User: What is the target, and where is the site?

Reply: It is a LytTR family DNA-binding domain-containing protein from Agathobacter sp., possibly just one domain of it. The site centres on a loop rich in polar side chains, flanked by a helix and neighbouring loops and strands.

User: The target sequence is: MPYNDIMYIEKNGHDVILHTTSNVFVERISLNEISKRLPVFFIRAHKSYIVNINKVLSLRINELFLPNNVTIPVSRSYLTNIKKKLLEIAR

The starting antibody Fv is: VH: EVQLVESGGGLVQPGGSLRLSCAASGFTFSDYNMNWVRQAPGKGLEWVGFISNEAQFETTEYSTSVKGRFTISRDNSKNTLYLQMNSLRAEDTAVYYCARENEDEGFDFWGQGTLVTVSS VL: DIQMTQSPSSLSASVGDRVTITCRASSSVSSVHWYQQKPGKAPKLLIYDKSKLQSGVPSRFSGSGSGTDYTLTISSLQPEDFATYYCQQTYGVTVTFGQGTKLEIK

Folding the sequences together gives this model.
């Protein structure tokens, strides 16, 4: 599966849920461990979420808006880095 | 057991400087965002600023009332949070608390506070 | 800057009463937390993320709200609930507290 097809990755207990635009995949791995395998365009937004920055439509204060009416919360500690990355890809 | 202990408060003249410390124990200090909150005598709580955890590169943000005068830092090897206060004013008189941030889940542990009095 | 306005600023109530404290933000916020502070003590977290009860907090405390309007409710007031209550919000990286509500027990 191409990495860029993944919109975001969600923690679910001992598993992660990989959300693509059309399908959902589950893998027995932690968010921290899968993070090590991911390309640089995946960025941590929350202790429970990793987001493909190329799929982000907009940032609303503390929420990212993605396709399929998906919103992902952004924790305070991650917000500055996410704003930087979004500015980089917009220009 | 999570503990936070502030120190370094005292009497200082307007225009002076003071450094506060917050000693942390009972948790992995480098994993947490840390906040300073102050309370003027008989008044409400006022957020001063925060410093992010080690993984987020210890970035700082400040309230507009203190920006440019106060500096937050941390020494993760000593489990200590610092607040450097410069150009102190009478309105900076307050009890200063350090608080541990549980991400988006509020400030779950607070120190006992240390009093700073700015008076000629 | 987001302003948080608590109502009422103070109130007196009897043991057993239902007490409601409101907090209004000047703009829609993503999270609101509630703290209790007794004289000479540090604040204590009661409710986090609008309605979630912090560990060790009695179930008579509850929180609700969305958008700009949030409430803290004590369903049956106890003598140990004499304190000042603060709401707190986060907006981006900044934190703002309400001005406080002093609760006195008759």
């Amino acid at each position: 599966m191409p990495y860029n097809d993944i919109m975001y990755i969600e923690k679910n207990g001992h598993d992660v849920i990989l959300h693509t635009t059309s399908n959902v995949f589950v893998e027995r791995i932690s968010l921290n461990e899968i993070s090590k395998r991911l390309p640089v365009f995946f960025i941590r937004a929350h202790k429970s979420y990793i987001v493909n920055i190329n799929k982000v439509l907009s940032l609303r204060i503390n929420e990212l808006f993605l396709p399929n009416n998906v919103t992902i919360p952004v924790s305070r500690s991650y917000l500055t880095n996410i704003k930087k990355k979004l500015l980089e890809i917009a220009r | 057991e999570v503990q936070l202990v502030e120190s370094g408060g005292g009497l200082v003249q307007p225009g002076g400087s003071l450094r506060l410390s917050c000693a942390a124990s009972g948790f992995t200090f480098s994993d947490y965002n840390m906040n300073w909150v102050r309370q003027a005598p008989g008044k409400g709580l006022e957020w001063v600023g925060f410093i992010s955890n080690e993984a987020q590169f210890e970035t700082t943000e400040y309230s507009t009332s203190v920006k440019g005068r106060f500096t937050i830092s941390r020494d993760n090897s000593k489990n200590t949070l610092y607040l450097q206060m410069n150009s102190l004013r009478a309105e900076d008189t307050a009890v200063y608390y350090c608080a541990r941030e549980n991400e988006d889940e509020g400030f779950d542990f607070w120190g006992q506070g240390t009093l700073v009095t700015v008076s000629s | 800057d987001i302003q948080m306005t608590q109502s009422p600023s103070s109130l007196s109530a009897s043991v057993g009463d239902r007490v409601t404290i409101t907090c209004r933000a000047s703009s829609s916020v993503s999270s609101v937390h509630w703290y209790q502070q007794k004289p000479g003590k540090a604040p204590k977290l009661l409710i986090y993320d609008k309605s979630k009860l912090q560990s060790g907090v009695p179930s008579r405390f509850s929180g609700s709200g969305s958008g700009t309007d949030y409430t803290l409710t004590i369903s049956s007031l106890q003598p140990e609930d004499f304190a000042t209550y603060y709401c707190q919000q986060t907006y981006g990286v900044t934190v703002t507290f309400g001005q406080g509500t002093k609760l006195e027990i008759k």

How do they meet?

Reply: All structures and binding outcomes here are computed predictions, not measurements. Numbering is sequential along each chain; H: and L: mark the antibody's heavy and light chains, and target residues have no prefix.

Arg76 lies against H:Phe50 and forms a salt bridge with H:Glu101. Also in CDR-H3, H:Glu103 and H:Asp104 hydrogen-bond to Ser75, and H:Glu105 pairs with Lys47. CDR-H2 meets Ser77 and Tyr78, while CDR-L3 reaches Ile61, Asn62, Arg76 and Leu79. Each variant is compared with the template, the best design so far.

User: What does L:Thr90→Ser do?

Reply: Predicted binding is essentially unchanged, so the template stays. This CDR-L3 threonine rests against Arg76, whereas serine, a methyl group smaller, only grazes it. That contact seems to contribute little.

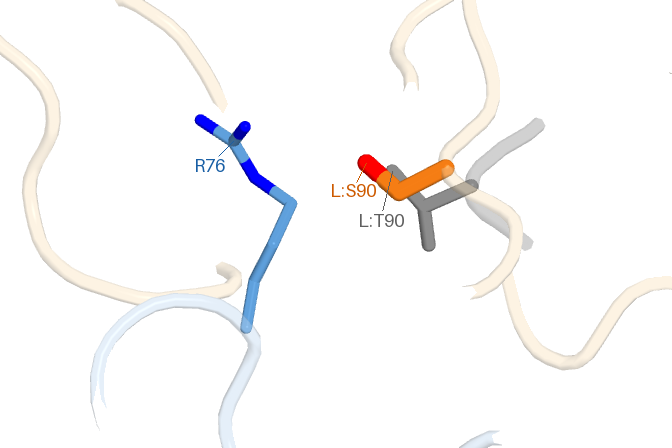
L:Thr90→Ser beside Arg76, with the old side chain gray, the new one orange and the target blue. These views use one predicted model apiece and draw its polar contacts as dashes; the discussion ignores those that don't recur across predictions.

User: What about H:Asp104→Asn + L:Tyr91→Trp?

Reply: The variant ranks lower and is set aside. H:Asp104 hydrogen-bonds to Ser75 and L:Tyr91 lies against Ile61, but the variant has no reliable pose. Either the lost charge or the larger ring could be responsible.

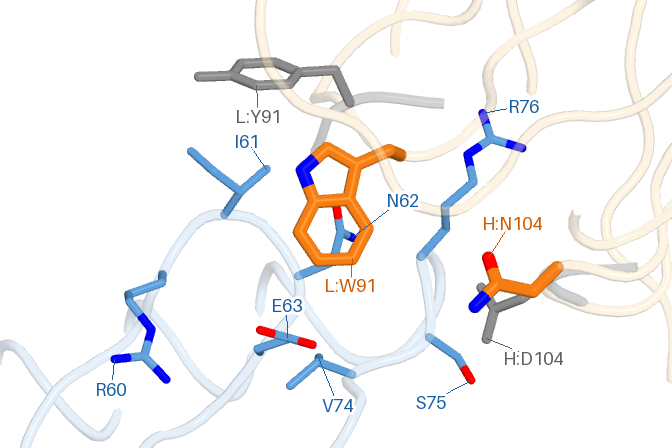
H:Asp104→Asn + L:Tyr91→Trp, overlaid on the template's pose, near Ile61, Asn62 and Ser75.

User: And H:Asn35→Gln?

Reply: Predicted affinity decreases, and the template is kept. This CDR-H1 asparagine only brushes Arg76, yet lengthening it leaves the pose uncertain. So faint a contact does not explain the result.

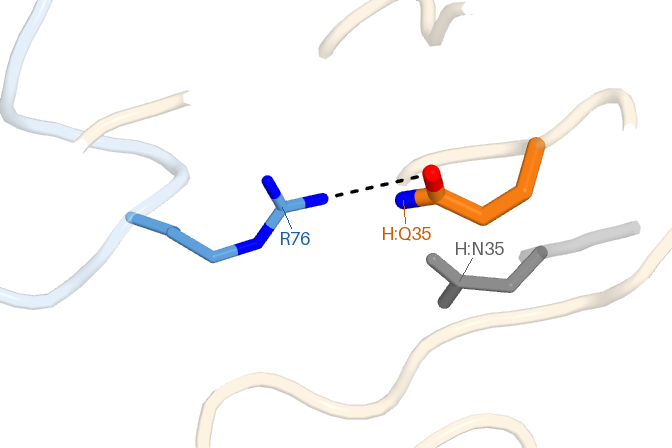
H:Asn35→Gln near Arg76.

User: How does H:Glu54→Lys + L:Tyr91→Arg fare?

Reply: Predicted binding is stronger, and this becomes the template. H:54 in CDR-H2 has no stable target contact as either residue. L:Arg91 lies against Ile61 as the tyrosine did, and H:Glu103 loses its hydrogen bond to Ser75. These contacts leave the gain unexplained, and neither substitution can be singled out.

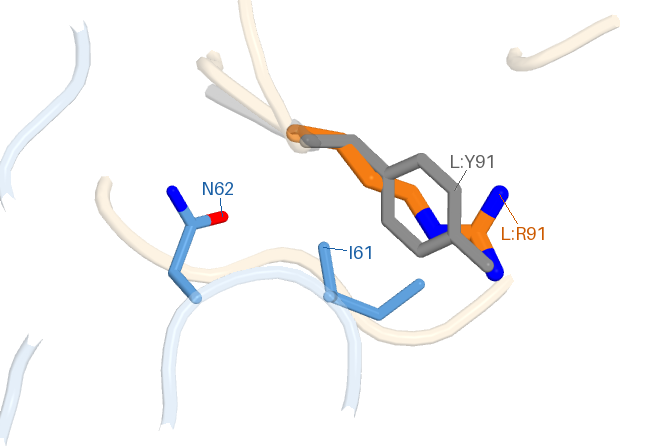
L:Tyr91→Arg beside Ile61 and Asn62.

User: What happens with H:Asn33→His + L:Val93→Trp?

Reply: It is a large predicted loss, so neither is kept. H:Asn33 skims Ser77, while L:Val93 touches Leu79 and hydrogen-bonds to Arg76 through its own backbone. No dependable pose emerges; two bulkier side chains may crowd the target's central loop.

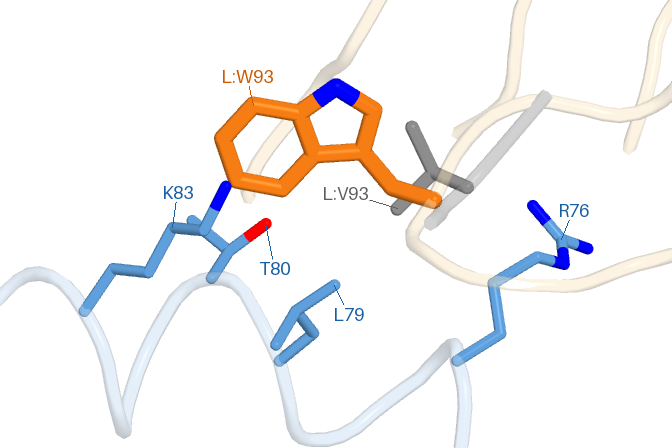
L:Val93→Trp near Arg76, Leu79, Thr80 and Lys83.

User: What does H:Ser52→Arg do?

Reply: Predicted affinity increases, making this the template. The CDR-H2 serine merely rests against Ser77. Arginine keeps that contact and hydrogen-bonds to Thr80 and the backbone of Arg76 and Ser77, probably because it combines reach with several donor groups. Elsewhere, H:Asn33 gains a bond to Ser77 and H:Glu61 one to Thr80, while H:Gln56 and H:Glu103 give up contacts with Ser77.

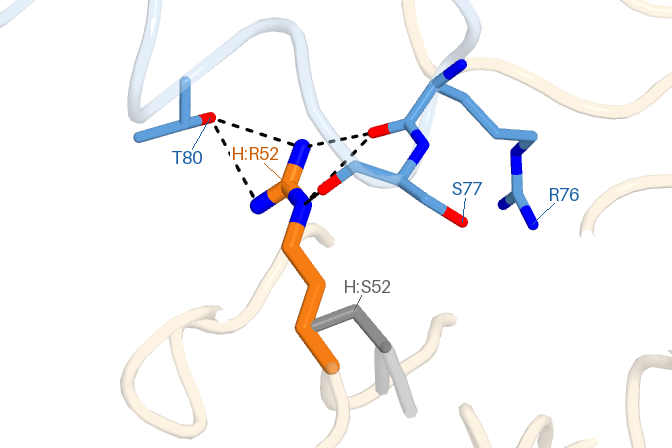
H:Ser52→Arg with Arg76, Ser77 and Thr80.

User: And H:Arg52→Gln + H:Gln56→Glu + L:Thr94→Pro?

Reply: Predicted binding is much weaker, and the template stands. H:Arg52 supplies the bonds just described, H:Gln56 touches Tyr78, and L:Thr94 has no lasting target contact. The variant cannot be placed reliably. Losing the arginine is a plausible cause, but proline could also distort CDR-L3, and the three effects cannot be separated.

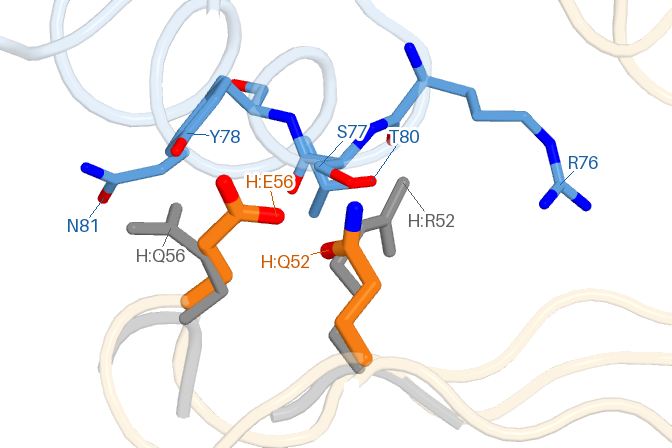
H:Arg52→Gln + H:Gln56→Glu, overlaid on the template's pose, near Arg76, Ser77, Tyr78 and Thr80.

User: What about H:Phe57→Trp + H:Glu105→Asp + L:Gly92→Ser?

Reply: The variant ranks higher, and all three carry forward. H:Phe57 hardly reaches Asn81, whereas tryptophan, with its larger ring and NH donor, lies against Thr80 and Lys84 and hydrogen-bonds to Asn81. H:Asp105 keeps the Lys47 salt bridge and nestles against that lysine. L:Ser92 loses glycine's backbone bond to Asn62.

H:Ala55 and H:Gln56 also gain bonds to Asn81, while H:Arg52 lets go of Ser77 and H:Glu61 of Thr80. Broader contact with the helix may explain the gain, though no substitution is isolated.

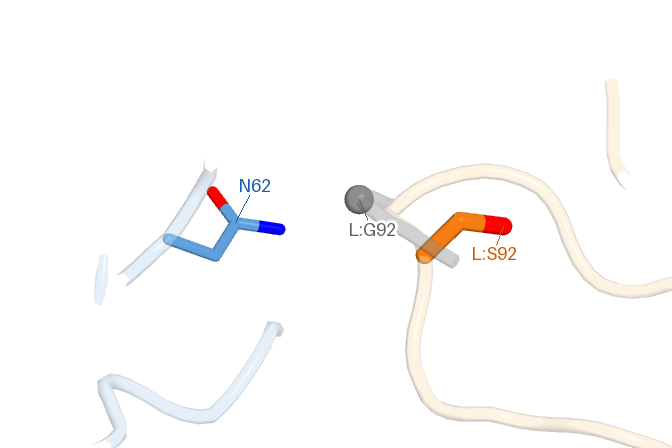
L:Gly92→Ser beside Asn62, with the old binder overlaid on the new pose.

User: How does H:Asn33→Leu + H:Arg52→Leu + H:Gln56→Arg do?

Reply: Predicted affinity falls sharply, so the template is unchanged. The original residues hydrogen-bond to Ser77 and Thr80 and to the backbone of Arg76, Thr80 and Asn81. Leucine side chains cannot make such bonds, and arginine at H:56 may fit poorly. No trustworthy pose remains to distinguish these causes.

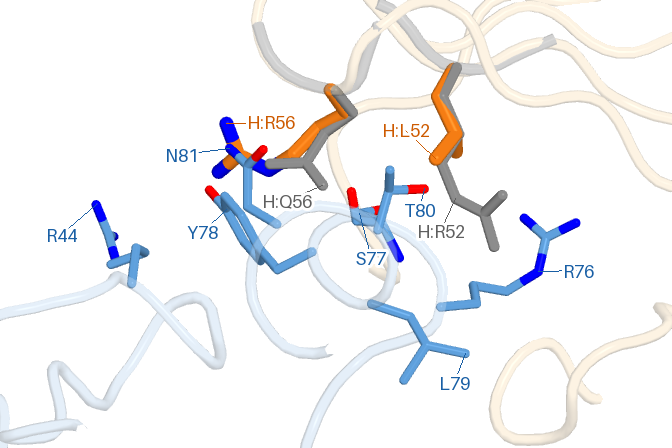
H:Arg52→Leu + H:Gln56→Arg, overlaid on the template's pose, near Arg76, Ser77, Thr80 and Asn81.

User: And H:Trp57→Phe + H:Glu103→Asp + L:Val93→Ile?

Reply: This ranks far lower and is dropped. H:Phe57 gives up tryptophan's contacts with Thr80 and Lys84 and its bond to Asn81, and H:Ala55 and H:Gln56 also lose bonds to Asn81. The shorter H:Asp103 touches Lys47 instead of bonding to Tyr78. L:Ile93 keeps the backbone bond to Arg76. H:Arg52 regains Ser77, but that apparently cannot offset the losses at the helix and Tyr78.

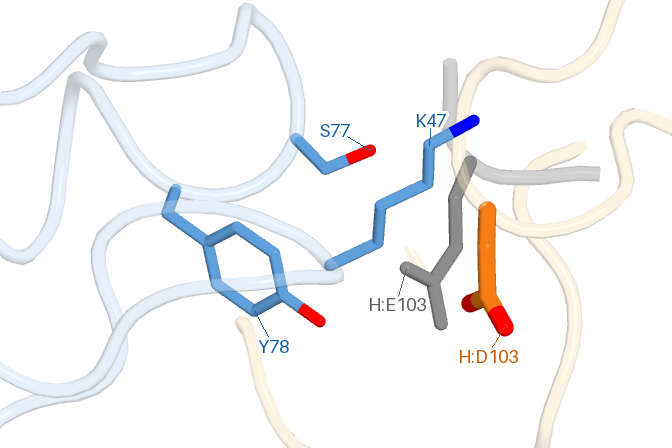
H:Glu103→Asp near Lys47, Ser77 and Tyr78.

User: What comes of H:Phe50→Tyr + H:Glu101→Trp + L:Arg91→Ile?

Reply: A large predicted loss, and the template stays. H:Phe50 lies against Arg76, H:Glu101 binds Arg76 and Ser77, and L:Arg91 by now hydrogen-bonds to the backbone of Asn62 and Val74. The pose becomes uncertain, perhaps because tryptophan cannot form the salt bridge and isoleucine has no side-chain donors.

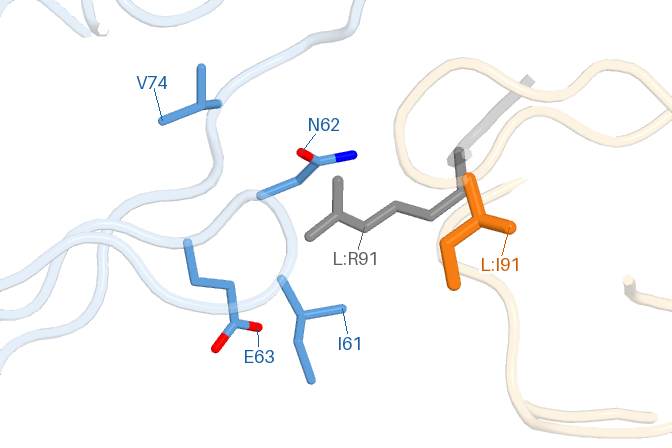
L:Arg91→Ile, overlaid on the template's pose, near Ile61, Asn62, Glu63 and Val74.

User: What about H:Phe50→Gln + H:Glu103→His?

Reply: Predicted affinity is much lower, so neither is adopted. The pair removes the aromatic face against Arg76 and the carboxylate that bonds to Tyr78. Either could matter, and the prediction offers no firm pose to judge from.

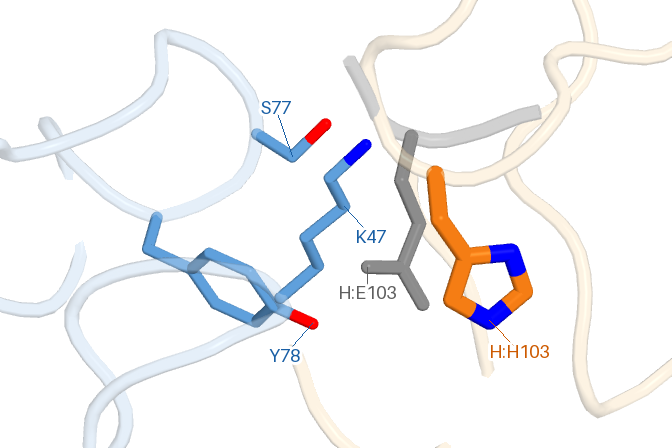
H:Glu103→His near Lys47, Ser77 and Tyr78.

User: And H:Phe50→Tyr + H:Asp105→Tyr?

Reply: The variant ranks well below the template, which is retained. Tyrosine at H:50 adds a hydroxyl to the ring beside Arg76, and at H:105 it removes the charge that pairs with Lys47. With no convincing pose, the lost salt bridge is only a suspect.

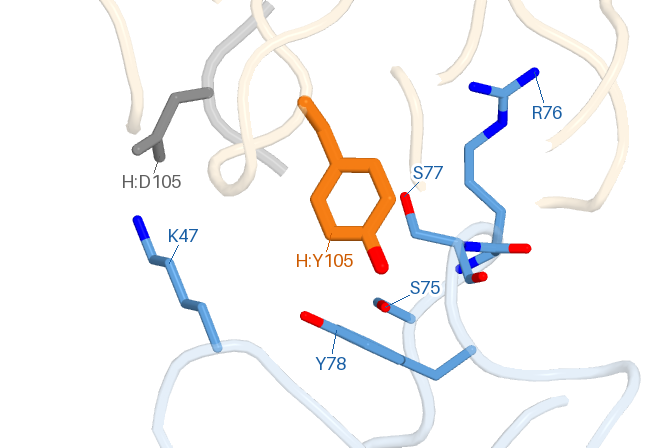
H:Asp105→Tyr, overlaid on the template's pose, near Lys47, Ser75 and Tyr78.

User: How does H:Phe50→Leu + H:Trp57→Met + L:Arg91→Ala fare?

Reply: Predicted binding weakens greatly, and the template holds. The variant loses the rings against Arg76 and the helix, along with the side chain bonding to Asn62 and Val74, and its placement is unresolved. Smaller aliphatic residues probably cannot replace all those interactions together.

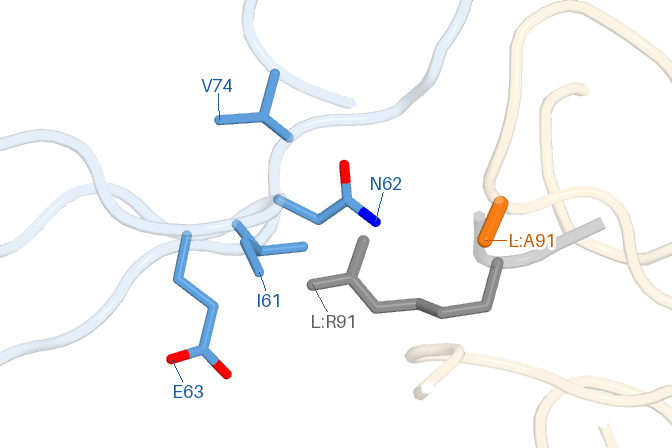
L:Arg91→Ala near Ile61, Asn62, Glu63 and Val74.

User: What does H:Asp104→Leu do?

Reply: Predicted affinity decreases steeply, so aspartate stays. It hydrogen-bonds to Ser75, which leucine's side chain cannot do, and the variant has no reliable pose. Together with the earlier variant containing asparagine here, this suggests a preference for a carboxylate, though only leucine is tested alone.

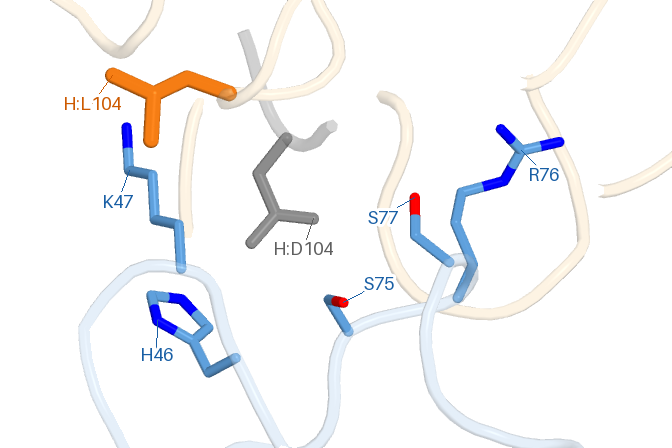
H:Asp104→Leu, overlaid on the template's pose, near Lys47, Ser75 and Ser77.

User: And H:Gln56→Asp?

Reply: It ranks far lower and is not kept. Like glutamine, aspartate touches Ser77 and Tyr78 and bonds to the backbone of Thr80 and Asn81. It trades packing against Asn81 for closer contact with Thr80, including another hydrogen bond. However, bonds from H:Arg52 to Thr80, H:Glu101 to Ser77 and L:Arg91 to Asn62 disappear. The shorter side chain may reach the helix only at the expense of the fit elsewhere.

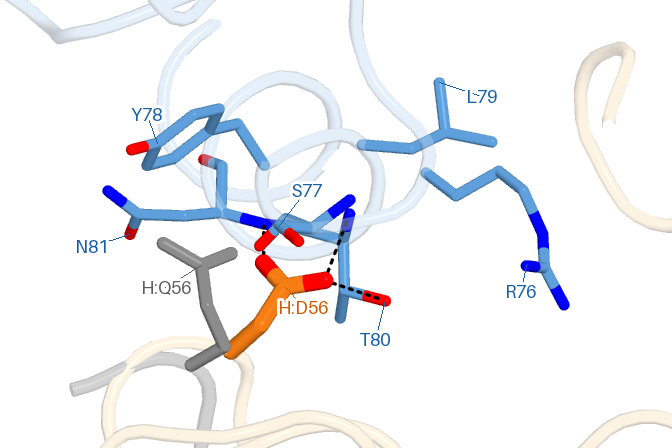
H:Gln56→Asp with Ser77, Tyr78, Thr80 and Asn81.

User: What about H:Gln56→Glu?

Reply: This is a predicted gain and becomes the template. Glutamate keeps glutamine's contacts and adds hydrogen bonds to the Leu79 backbone and to Thr80 and Asn81. L:Val95 now touches Arg76, though H:Arg52 loses its bond to Thr80.

A carboxylate suits the exposed backbone NH groups at the start of a helix, and glutamate presumably has the reach that aspartate lacks. The earlier loss in a variant containing H:Glu56 therefore likely reflects its companion substitutions or the different template.

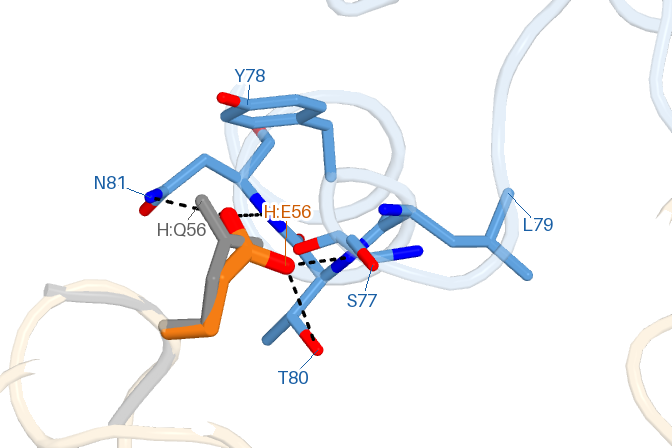
H:Gln56→Glu with Ser77, Tyr78, Leu79, Thr80 and Asn81.

User: And H:Arg52→Leu?

Reply: Predicted binding is far weaker, so arginine remains. It hydrogen-bonds to the Arg76 backbone, and with leucine the pose is no longer dependable. Since serine also ranks below arginine, the position seems to favor a long hydrogen-bond donor.

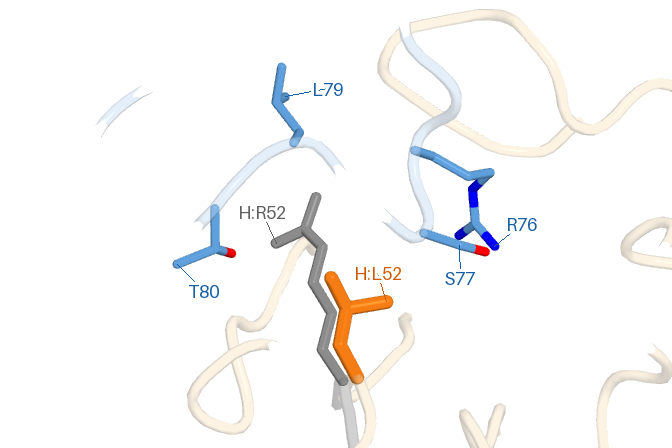
H:Arg52→Leu, overlaid on the template's pose, near Arg76, Ser77, Leu79 and Thr80.

User: Which design is best overall?

Reply: The template carrying H:Ser52→Arg + H:Glu54→Lys + H:Gln56→Glu + H:Phe57→Trp + H:Glu105→Asp + L:Tyr91→Arg + L:Gly92→Ser. It ranks far higher than the start, and its interface is confidently predicted.

Its sequence is: VH: EVQLVESGGGLVQPGGSLRLSCAASGFTFSDYNMNWVRQAPGKGLEWVGFIRNKAEWETTEYSTSVKGRFTISRDNSKNTLYLQMNSLRAEDTAVYYCARENEDDGFDFWGQGTLVTVSS VL: DIQMTQSPSSLSASVGDRVTITCRASSSVSSVHWYQQKPGKAPKLLIYDKSKLQSGVPSRFSGSGSGTDYTLTISSLQPEDFATYYCQQTRSVTVTFGQGTKLEIK

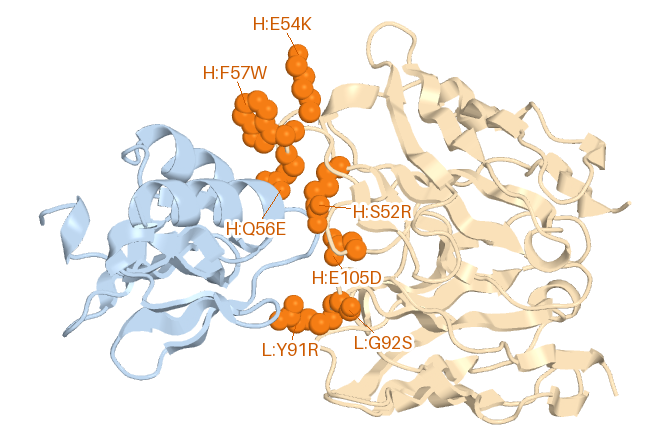
The final complex, with the target pale blue, the binder pale orange and side chains that differ from the start as orange spheres.

User: What does this target want from a binder?

Reply: The predictions favor surrounding Arg76 with an aromatic ring at H:50, an acid at H:101, arginine at H:52 bonding to its backbone, and backbone bonds from CDR-L3. At the helix, they favor glutamate at H:56 and tryptophan at H:57, covering Leu79 to Asn81 and Lys84. They also favor an acidic CDR-H3, with H:Glu103 for Tyr78, H:Asp104 for Ser75 and Ser77, and H:Asp105 for Lys47. L:Arg91 supplies donors for the backbone of Asn62 and Val74.

The clearest things to avoid are leucine at H:52 or H:104, aspartate at H:56 and glutamine at H:35. Replacing H:Phe50, shrinking H:Trp57, removing the other CDR-H3 acids or putting tryptophan at L:93 also accompanies predicted losses, but only in combinations. Overall, the modelled site prefers polar side chains of the right length and charge over hydrophobic replacements for them.